# Substitutions in a nanobody against a Helicobacter DUF7768 protein

Target, a DUF7768 domain-containing protein from Helicobacter: MEEPKLICYVASPVKNILELENYTPKAWQRVMDMAESGCREVKERGYIPLSPVLLFAKVYCEEKQREEALKDGLALLAKCHCFYEVKSAYKSEGVAKEREVAIDLGLALLN

Starting nanobody: QVQLQESGGGLVQAGGSLRLSCAASGNSFALIIVGWYRQAPGKEREFVAAILGWLGTKYADSVKGRFTISRDNAKNTVYLQMNSLKPEDTAVYYCASFSVPYWGQGTQVTVSS

Backbone model:
């Protein structure tokens, strides 16, 4: 059996997009579109994409689950081999924190 | 297809309360990420409150402390509890699911002094 592909954590902005665009349904669609685009880019480069945005959006549905979602997201990040930050004009504090954790864990940064 | 139906609007005196409902049909997950918006005559539609899944709830500054958004999963319904109503809260209120690209028909809220 050939060697399995490496898993790449795909980080993309959420909160900043929603805030800038005043929490509209179109802003949410842009959040999802950016995560999907990042995943396609990572896949085309030969990696298995893992987006916490796409994975968690309809599973962690309650505010009381926010801390759980953050902890589970970091646990997933720690299991990945690589880190990819979706290119955008949106500055995201969450993505910046994820990048710092990825560096501390020694993940390969794809960008 | 998801259909959203707002209800619960009406005429109320300043200081009073109303509870708006947004019921979804056809998709039990339509209201996981959902918002309330309002539009007064001659003004643009503005954000009121939203449930954003694990990101929690968000409120416009003008309604913080007075309005509460909540969800009843068993009834597939989202509520907007509006307390301490003011004449400037007068508007047509709309709900929108972030899962589908359309608005409800709206419910009129009129607050008299």
């Amino acid at each position: 059996m050939e060697e399995p592909k490496l898993i790449c954590y795909v980080a993309s902005p959420v909160k900043n997009i929603l805030e800038l665009e005043n929490y509209t349904p179109k802003a949410w669609q842009r959040v999802m579109d950016m995560a999907e685009s990042g995943c396609r880019e990572v896949k085309e480069r030969g990696y298995i994409p893992l987006s916490p945005v796409l994975l968690f959006a309809k599973v962690y549905c309650e505010e009381k689950q926010r801390e759980e979602a953050l902890k589970d997201g970091l646990a997933l990040l720690a299991k990945c081999h690589c880190f990819y930050e979706v290119k955008s004009a949106y500055k995201s504090e969450g993505v910046a924190k994820e990048r710092e954790v990825a560096i501390d864990l020694g993940l390969a940064l794809l960008n | 297809q998801v259909q959203l139906q707002e209800s619960g609007g009406g005429l109320v005196q300043a200081g009073g309360s109303l509870r708006l409902s947004c019921a979804a049909s056809g998709n039990s997950f339509a209201l996981i990420i959902v918002g309330w918006y309002r539009q007064a005559p001659g003004k643009e539609r503005e954000f009121v409150a939203a449930i954003l899944g694990w990101l929690g709830t968000k409120y416009a500054d003008s309604v913080k402390g007075r309005f509460t958004i909540s969800r009843d999963n068993a009834k597939n319904t989202v509520y907007l509890q509006m307390n301490s109503l003011k004449p400037e809260d007068t508007a047509v209120y709309y709900c929108a699911s972030f899962s589908v690209p359309y608005w409800g028909q709206g419910t009129q809220v009129t607050v008299s002094s």

Residues are numbered sequentially along each chain, not by an antibody scheme. All structures and outcomes here were computed, and none was checked in the laboratory.

## The site

The nanobody began across two target patches. At the first, binder F98 in CDR3 lay against target Y23, T24, P25 and W28. Binder Y37, F47, L52 and K58 also met target Y23, while binder I33 and W103 rested on target W28 and P25, respectively.

At the second, binder W54 in CDR2 nestled among target Y60, R66, A69 and L70. Binder I32 touched target K58 and C61, and framework R71 formed a salt bridge with target E62. Both chains had a K58.

Substitutions were always made in the baseline, the best nanobody so far.

## G53R and S99T

G53 in CDR2 lightly brushed target Y60 through E63, while S99 in CDR3 had no steady contact. The calculation strongly disfavored this design and gave no reliable binding pose. Arginine may have been too large for the glycine's space, though neither substitution was tried alone.

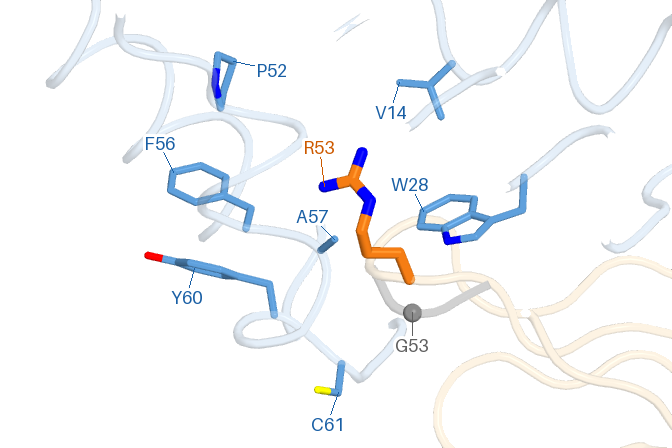
G53R overlaid on the earlier pose near target F56, Y60 and C61, with the old side chain gray, the new orange and target residues blue. Only one of the repeated predictions is pictured each time, with dashes for its possible hydrogen bonds; the text goes by what most predictions agree on, which may be fewer bonds.

## L55P and F98G

L55 in CDR2 grazed target V14 and L18, and F98 covered the first patch. Predicted affinity was far lower, and the nanobody could not be placed confidently. Glycine removes a packing side chain and proline restricts the backbone, so either could have been responsible.

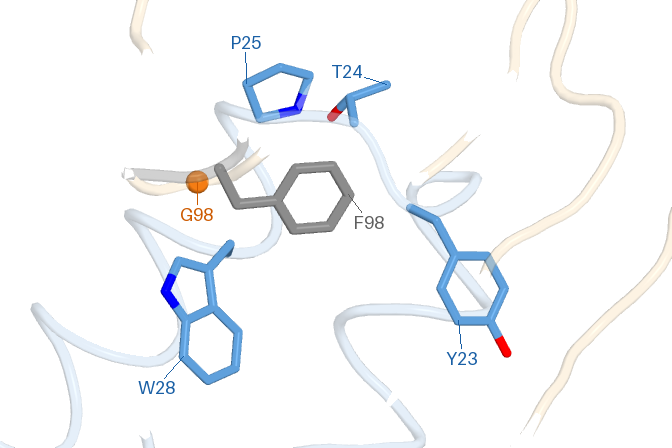
F98G beside target Y23, T24, P25 and W28.

## F98K

Lysine replaced the ring lying on target Y23, T24, P25 and W28. This was a poorer predicted binder, with no dependable pose. The largely nonpolar patch probably could not compensate for burying a charge.

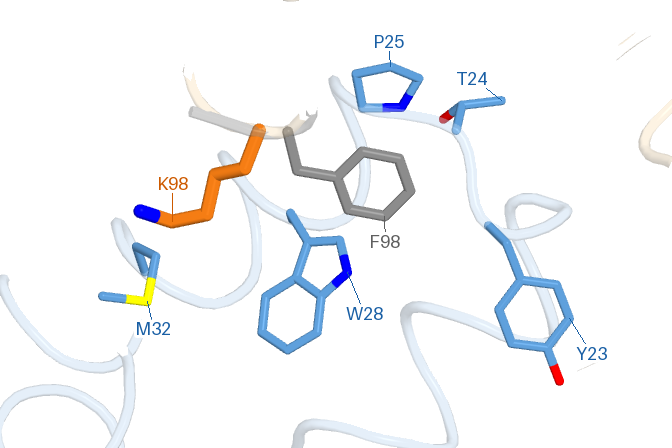
F98K near target Y23, P25, W28 and M32.

## T57K and K58L

In CDR2, T57 skimmed target E63, while K58 leaned on target Y23 near the similarly charged target K15. The pair was computed to be very unfavorable. Although both charge changes looked sensible, no trustworthy pose emerged to explain the loss.

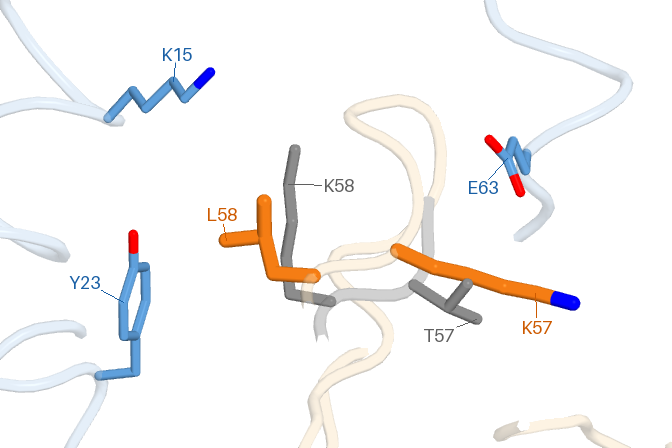
T57K and K58L with target K15, Y23 and E63.

## T57R

Arginine replaced the threonine at the edge of target E63. Predicted affinity was essentially unchanged, so the starting design remained the baseline. R57 formed a salt bridge with target E63, and framework N73 gained a hydrogen bond to target E62. The cost of taking these polar groups out of water may have offset their attraction.

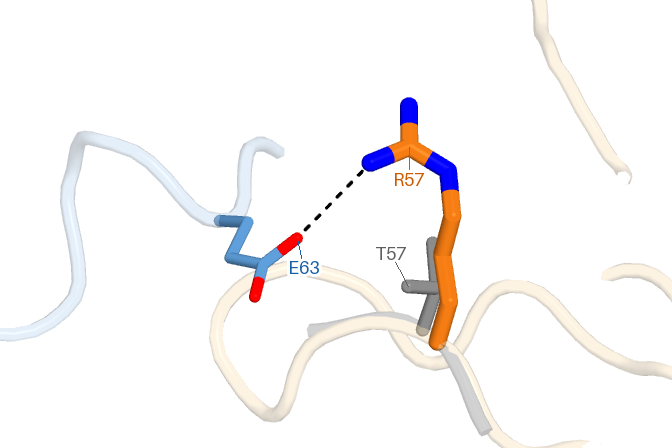
T57R beside target E63.

## K58R and A96H

Binder K58 rested on target Y23, and A96 in CDR3 only just reached target P25. The calculation disfavored this design. R58 hydrogen-bonded to target Y23 but stayed near target K15, H96 pressed against target P25, and the binder's N73 bond appeared again. However, binder F98 lost target Y23 and T24, which may have outweighed those gains.

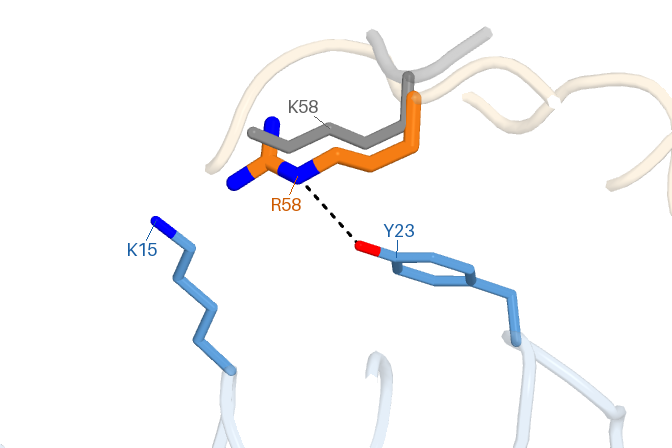
K58R with target K15 and Y23.

## F98L

Leucine took the place of the phenylalanine spanning the first patch. The change was computed to be about neutral and was not kept. L98 retained target T24, P25 and W28 but not Y23, while binder G53 and N73 gained hydrogen bonds to target E63 and E62, respectively. An aromatic ring therefore seemed dispensable here.

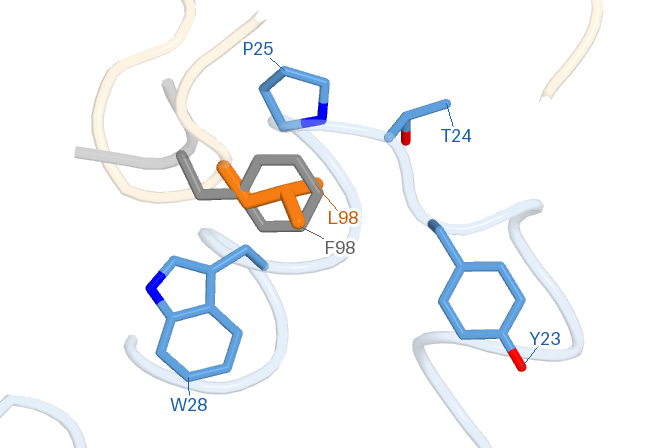
F98L against target Y23, T24, P25 and W28.

## L55W and G56H

These CDR2 residues made only glancing contacts, L55 with target V14 and L18, and G56 with target E63. Predicted affinity was lower. W55 reached target V14, W28 and A57, H56 met target Y23, and new hydrogen bonds formed, but binder R71 lost its salt bridge to target E62. The added bulk may have shifted the interface at a net cost.

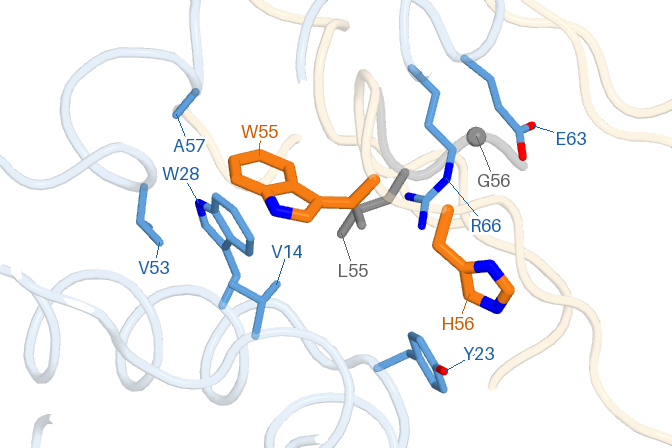
L55W and G56H among target V14, Y23, W28, A57, E63 and R66.

## T57R and S99I

T57 bordered target E63, and S99 lacked a steady partner. This design was favored by the calculation and became the baseline. The binder's R57 salt bridge and N73 hydrogen bond returned, and I99 settled against target K58. Since T57R alone had been neutral, the gain pointed to S99I, at least alongside R57. Isoleucine plausibly suited the nonpolar stem of that lysine.

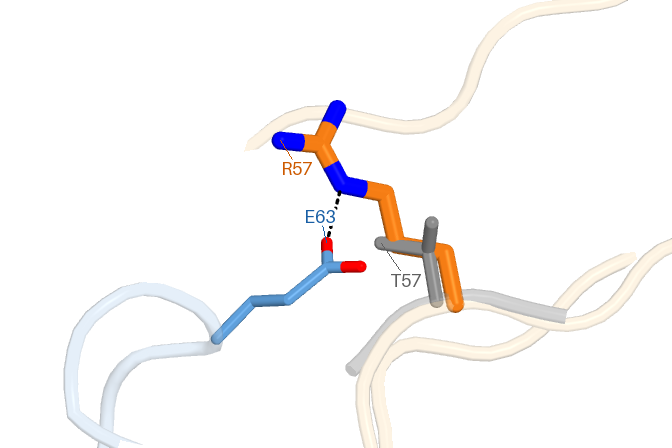
T57R next to target E63.

## G53K and F98W

G53 skirted the target's Y60–E63 loop, and F98 still occupied the first patch. The result was a much poorer predicted binder, with no reliable placement. Both substitutions added bulk, so crowding at either position was possible.

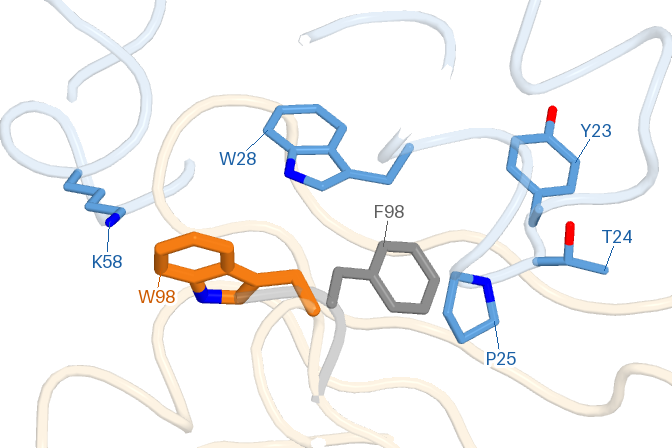
F98W overlaid on the earlier pose near target Y23, P25, W28 and K58.

## F29N

F29 in CDR1 made marginal contact with target K58. Predicted affinity hardly moved, and the baseline stood. N29 found no steady partner, suggesting that the ring's contact had contributed little.

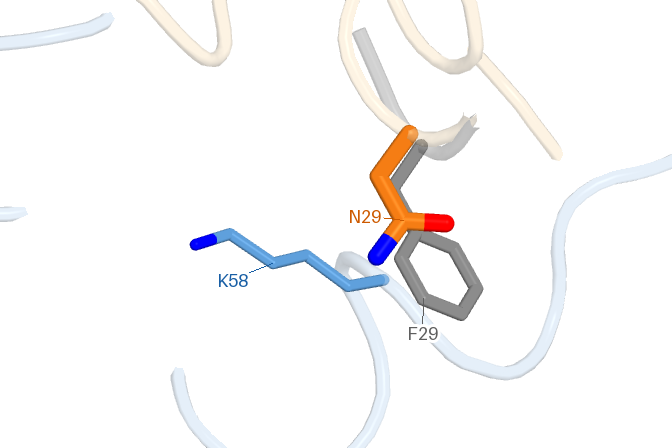
F29N near target K58.

## F98M and P101G

In CDR3, F98 touched target Y23, T24, P25 and W28, whereas P101 had no lasting contact. Predicted affinity was higher, and both substitutions were carried forward. M98 held target Y23, P25 and W28, while binder A96 now packed against target P25 and G101 grazed it. A flexible side chain and a freer backbone may have let the loop settle, but their contributions were not separated.

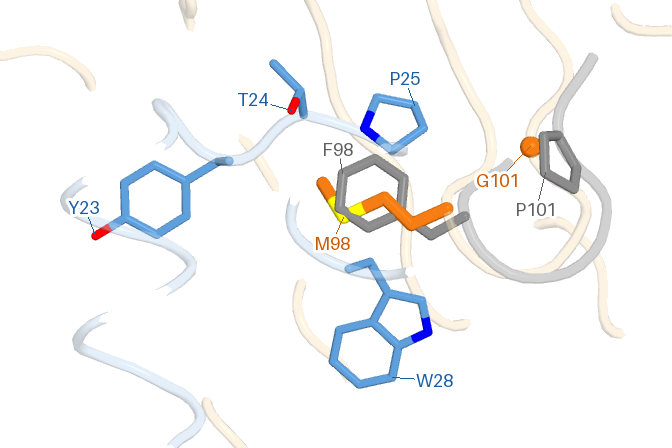
F98M and P101G with target Y23, T24, P25 and W28.

## M98W and I99R

M98 lay on target Y23, P25 and W28, and I99 on target K58. The calculation heavily disfavored the pair. W98 kept target W28 but traded Y23 and P25 for M32 and K58, while R99 put a positive charge beside that same target lysine. Displaced packing, repulsion or both could explain the loss.

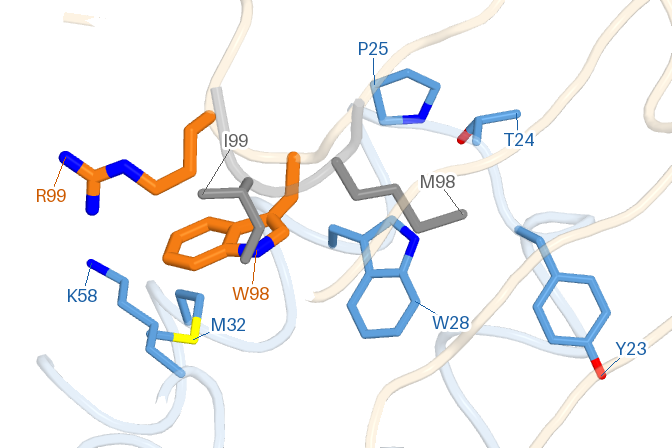
M98W and I99R among target Y23, P25, W28, M32 and K58.

## F29S

In this baseline, F29 had no steady target contact. Serine gave a better predicted binder, which became the new baseline. S29 had no steady contact either, so the contacts did not explain the gain, nor why asparagine had earlier made no difference.

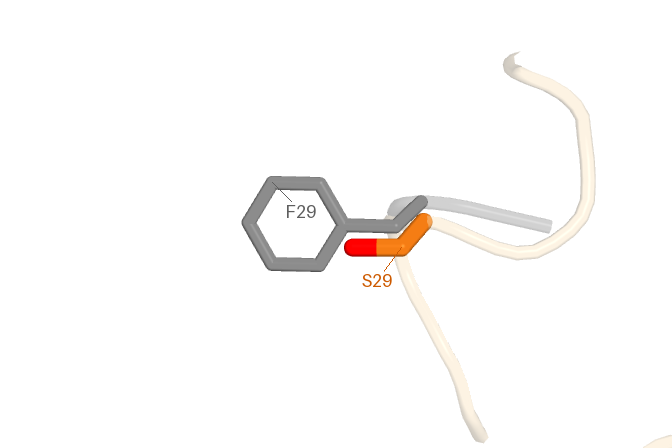
F29S, with no target residue close enough to draw.

## G56E and R57Q

G56 sat at the fringe of target E63, the salt-bridge partner of binder R57. The substitutions were computed to be unfavorable. Both new residues touched target E63, and backbone hydrogen bonds formed, but the salt bridge vanished and binder Y37 lost its packing against target Y23. Placing the binder's negative E56 beside a target glutamate probably added repulsion.

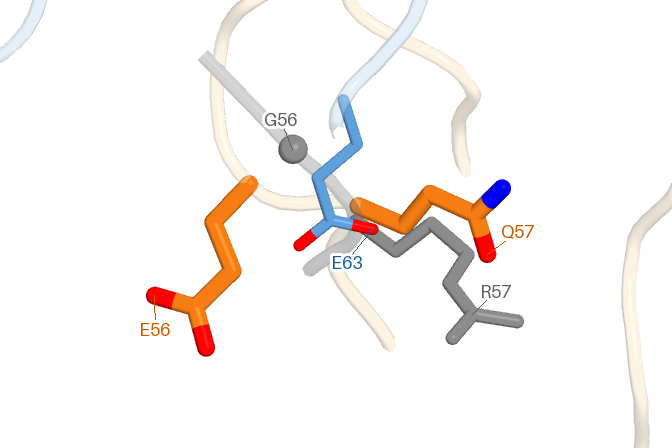
G56E and R57Q around target E63.

## G101D

G101 lay just within reach of target P25. The calculation was indifferent to aspartate, so glycine stayed. D101 only brushed target P25 and K26, apparently too peripheral to form a useful charge pair.

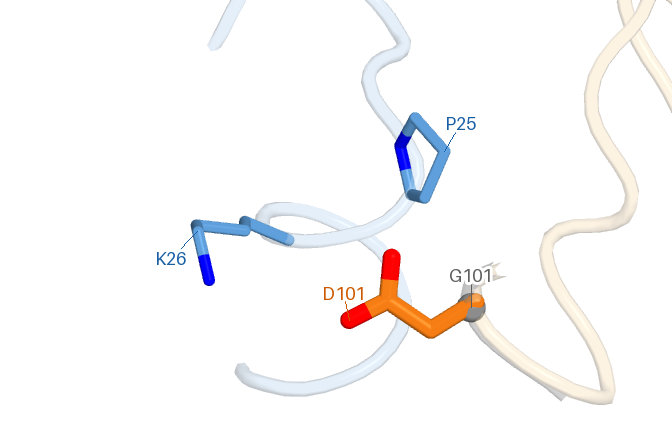
G101D near target P25 and K26.

## W54Y and M98L

W54 contacted target Y60, R66, A69 and L70, sharing a backbone hydrogen bond with Y60, while M98 covered target Y23, P25 and W28. Predicted affinity was similar, and neither substitution was kept. Y54 preserved the bond and exchanged target L70 for F56, while L98 exchanged target Y23 for T24. Both seemed reasonable chemical stand-ins.

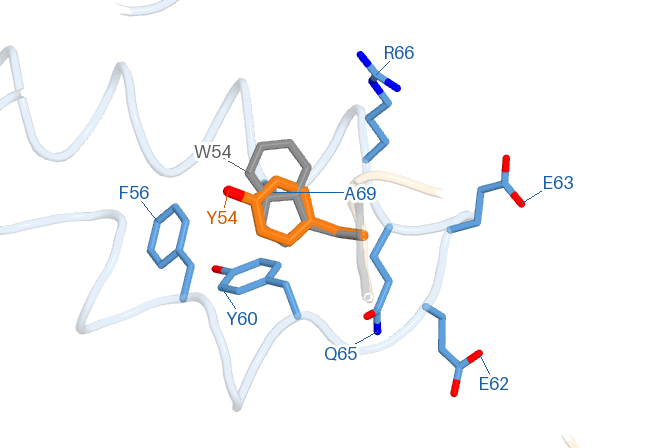
W54Y among target F56, Y60, R66 and A69.

## I32Q and W54L

I32 in CDR1 touched target K58 and C61, and W54 filled the second patch. Predicted affinity was much lower. Q32 kept only target C61, and L54 still packed in the patch but lacked the backbone bond to target Y60. Binder R71 and N73 also lost hydrogen bonds, and binder L52 left target L18. Either substitution may have loosened the wider interface.

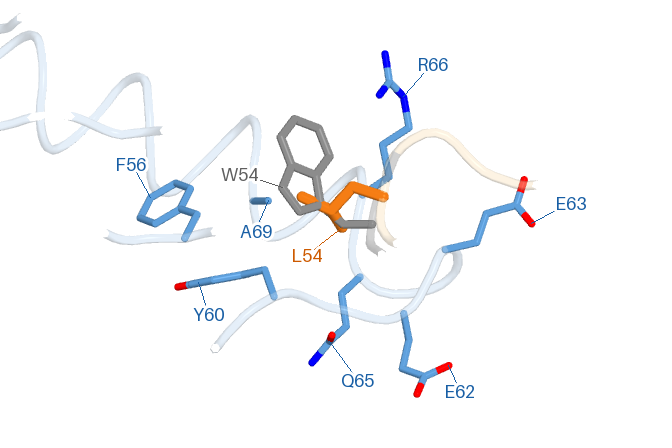
W54L among target Y60, Q65, R66 and A69.

## The resulting nanobody

The best design carried F29S, T57R, F98M, S99I and P101G. It was a far better predicted binder than the start, with a confidently modelled interface.

Final sequence: QVQLQESGGGLVQAGGSLRLSCAASGNSSALIIVGWYRQAPGKEREFVAAILGWLGRKYADSVKGRFTISRDNAKNTVYLQMNSLKPEDTAVYYCASMIVGYWGQGTQVTVSS

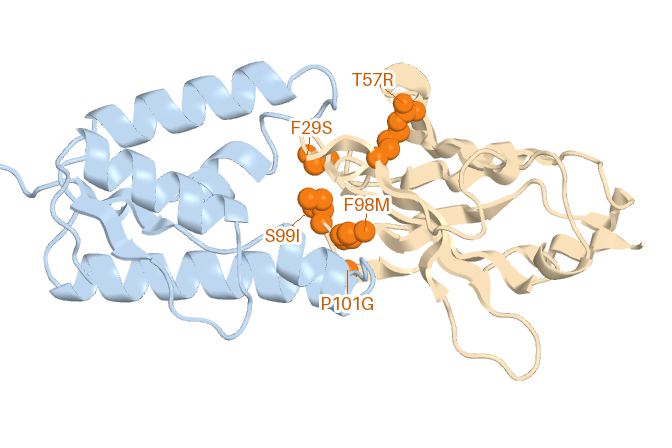
The final complex, with the target pale blue, the binder pale orange and side chains differing from the start as orange spheres.

## What this target wants

At the target's Y23–P25–W28 patch, the predictions favor a medium-sized nonpolar residue at binder position 98. Phenylalanine and leucine were comparable, and methionine was favored together with G101. Binder I33, Y37, F47, L52, K58 and W103 completed that surface.

At the second patch, they favor an aromatic residue at binder position 54, tryptophan or apparently tyrosine, with its backbone bonded to target Y60. Nonpolar binder I32 and I99 suited target K58. Binder R71, N73 and R57 complemented the acidic target E62 and E63, although R57 alone brought no gain. Serine was favored at binder position 29 for no evident reason.

The predictions argue against lysine at binder position 98. Less certainly, because these substitutions came in pairs, they disfavor glycine or tryptophan there, long basic residues at 53, added bulk at 55 and 56, and like charges facing target E63 or K58. Extra contacts often failed to raise predicted affinity when established ones were lost.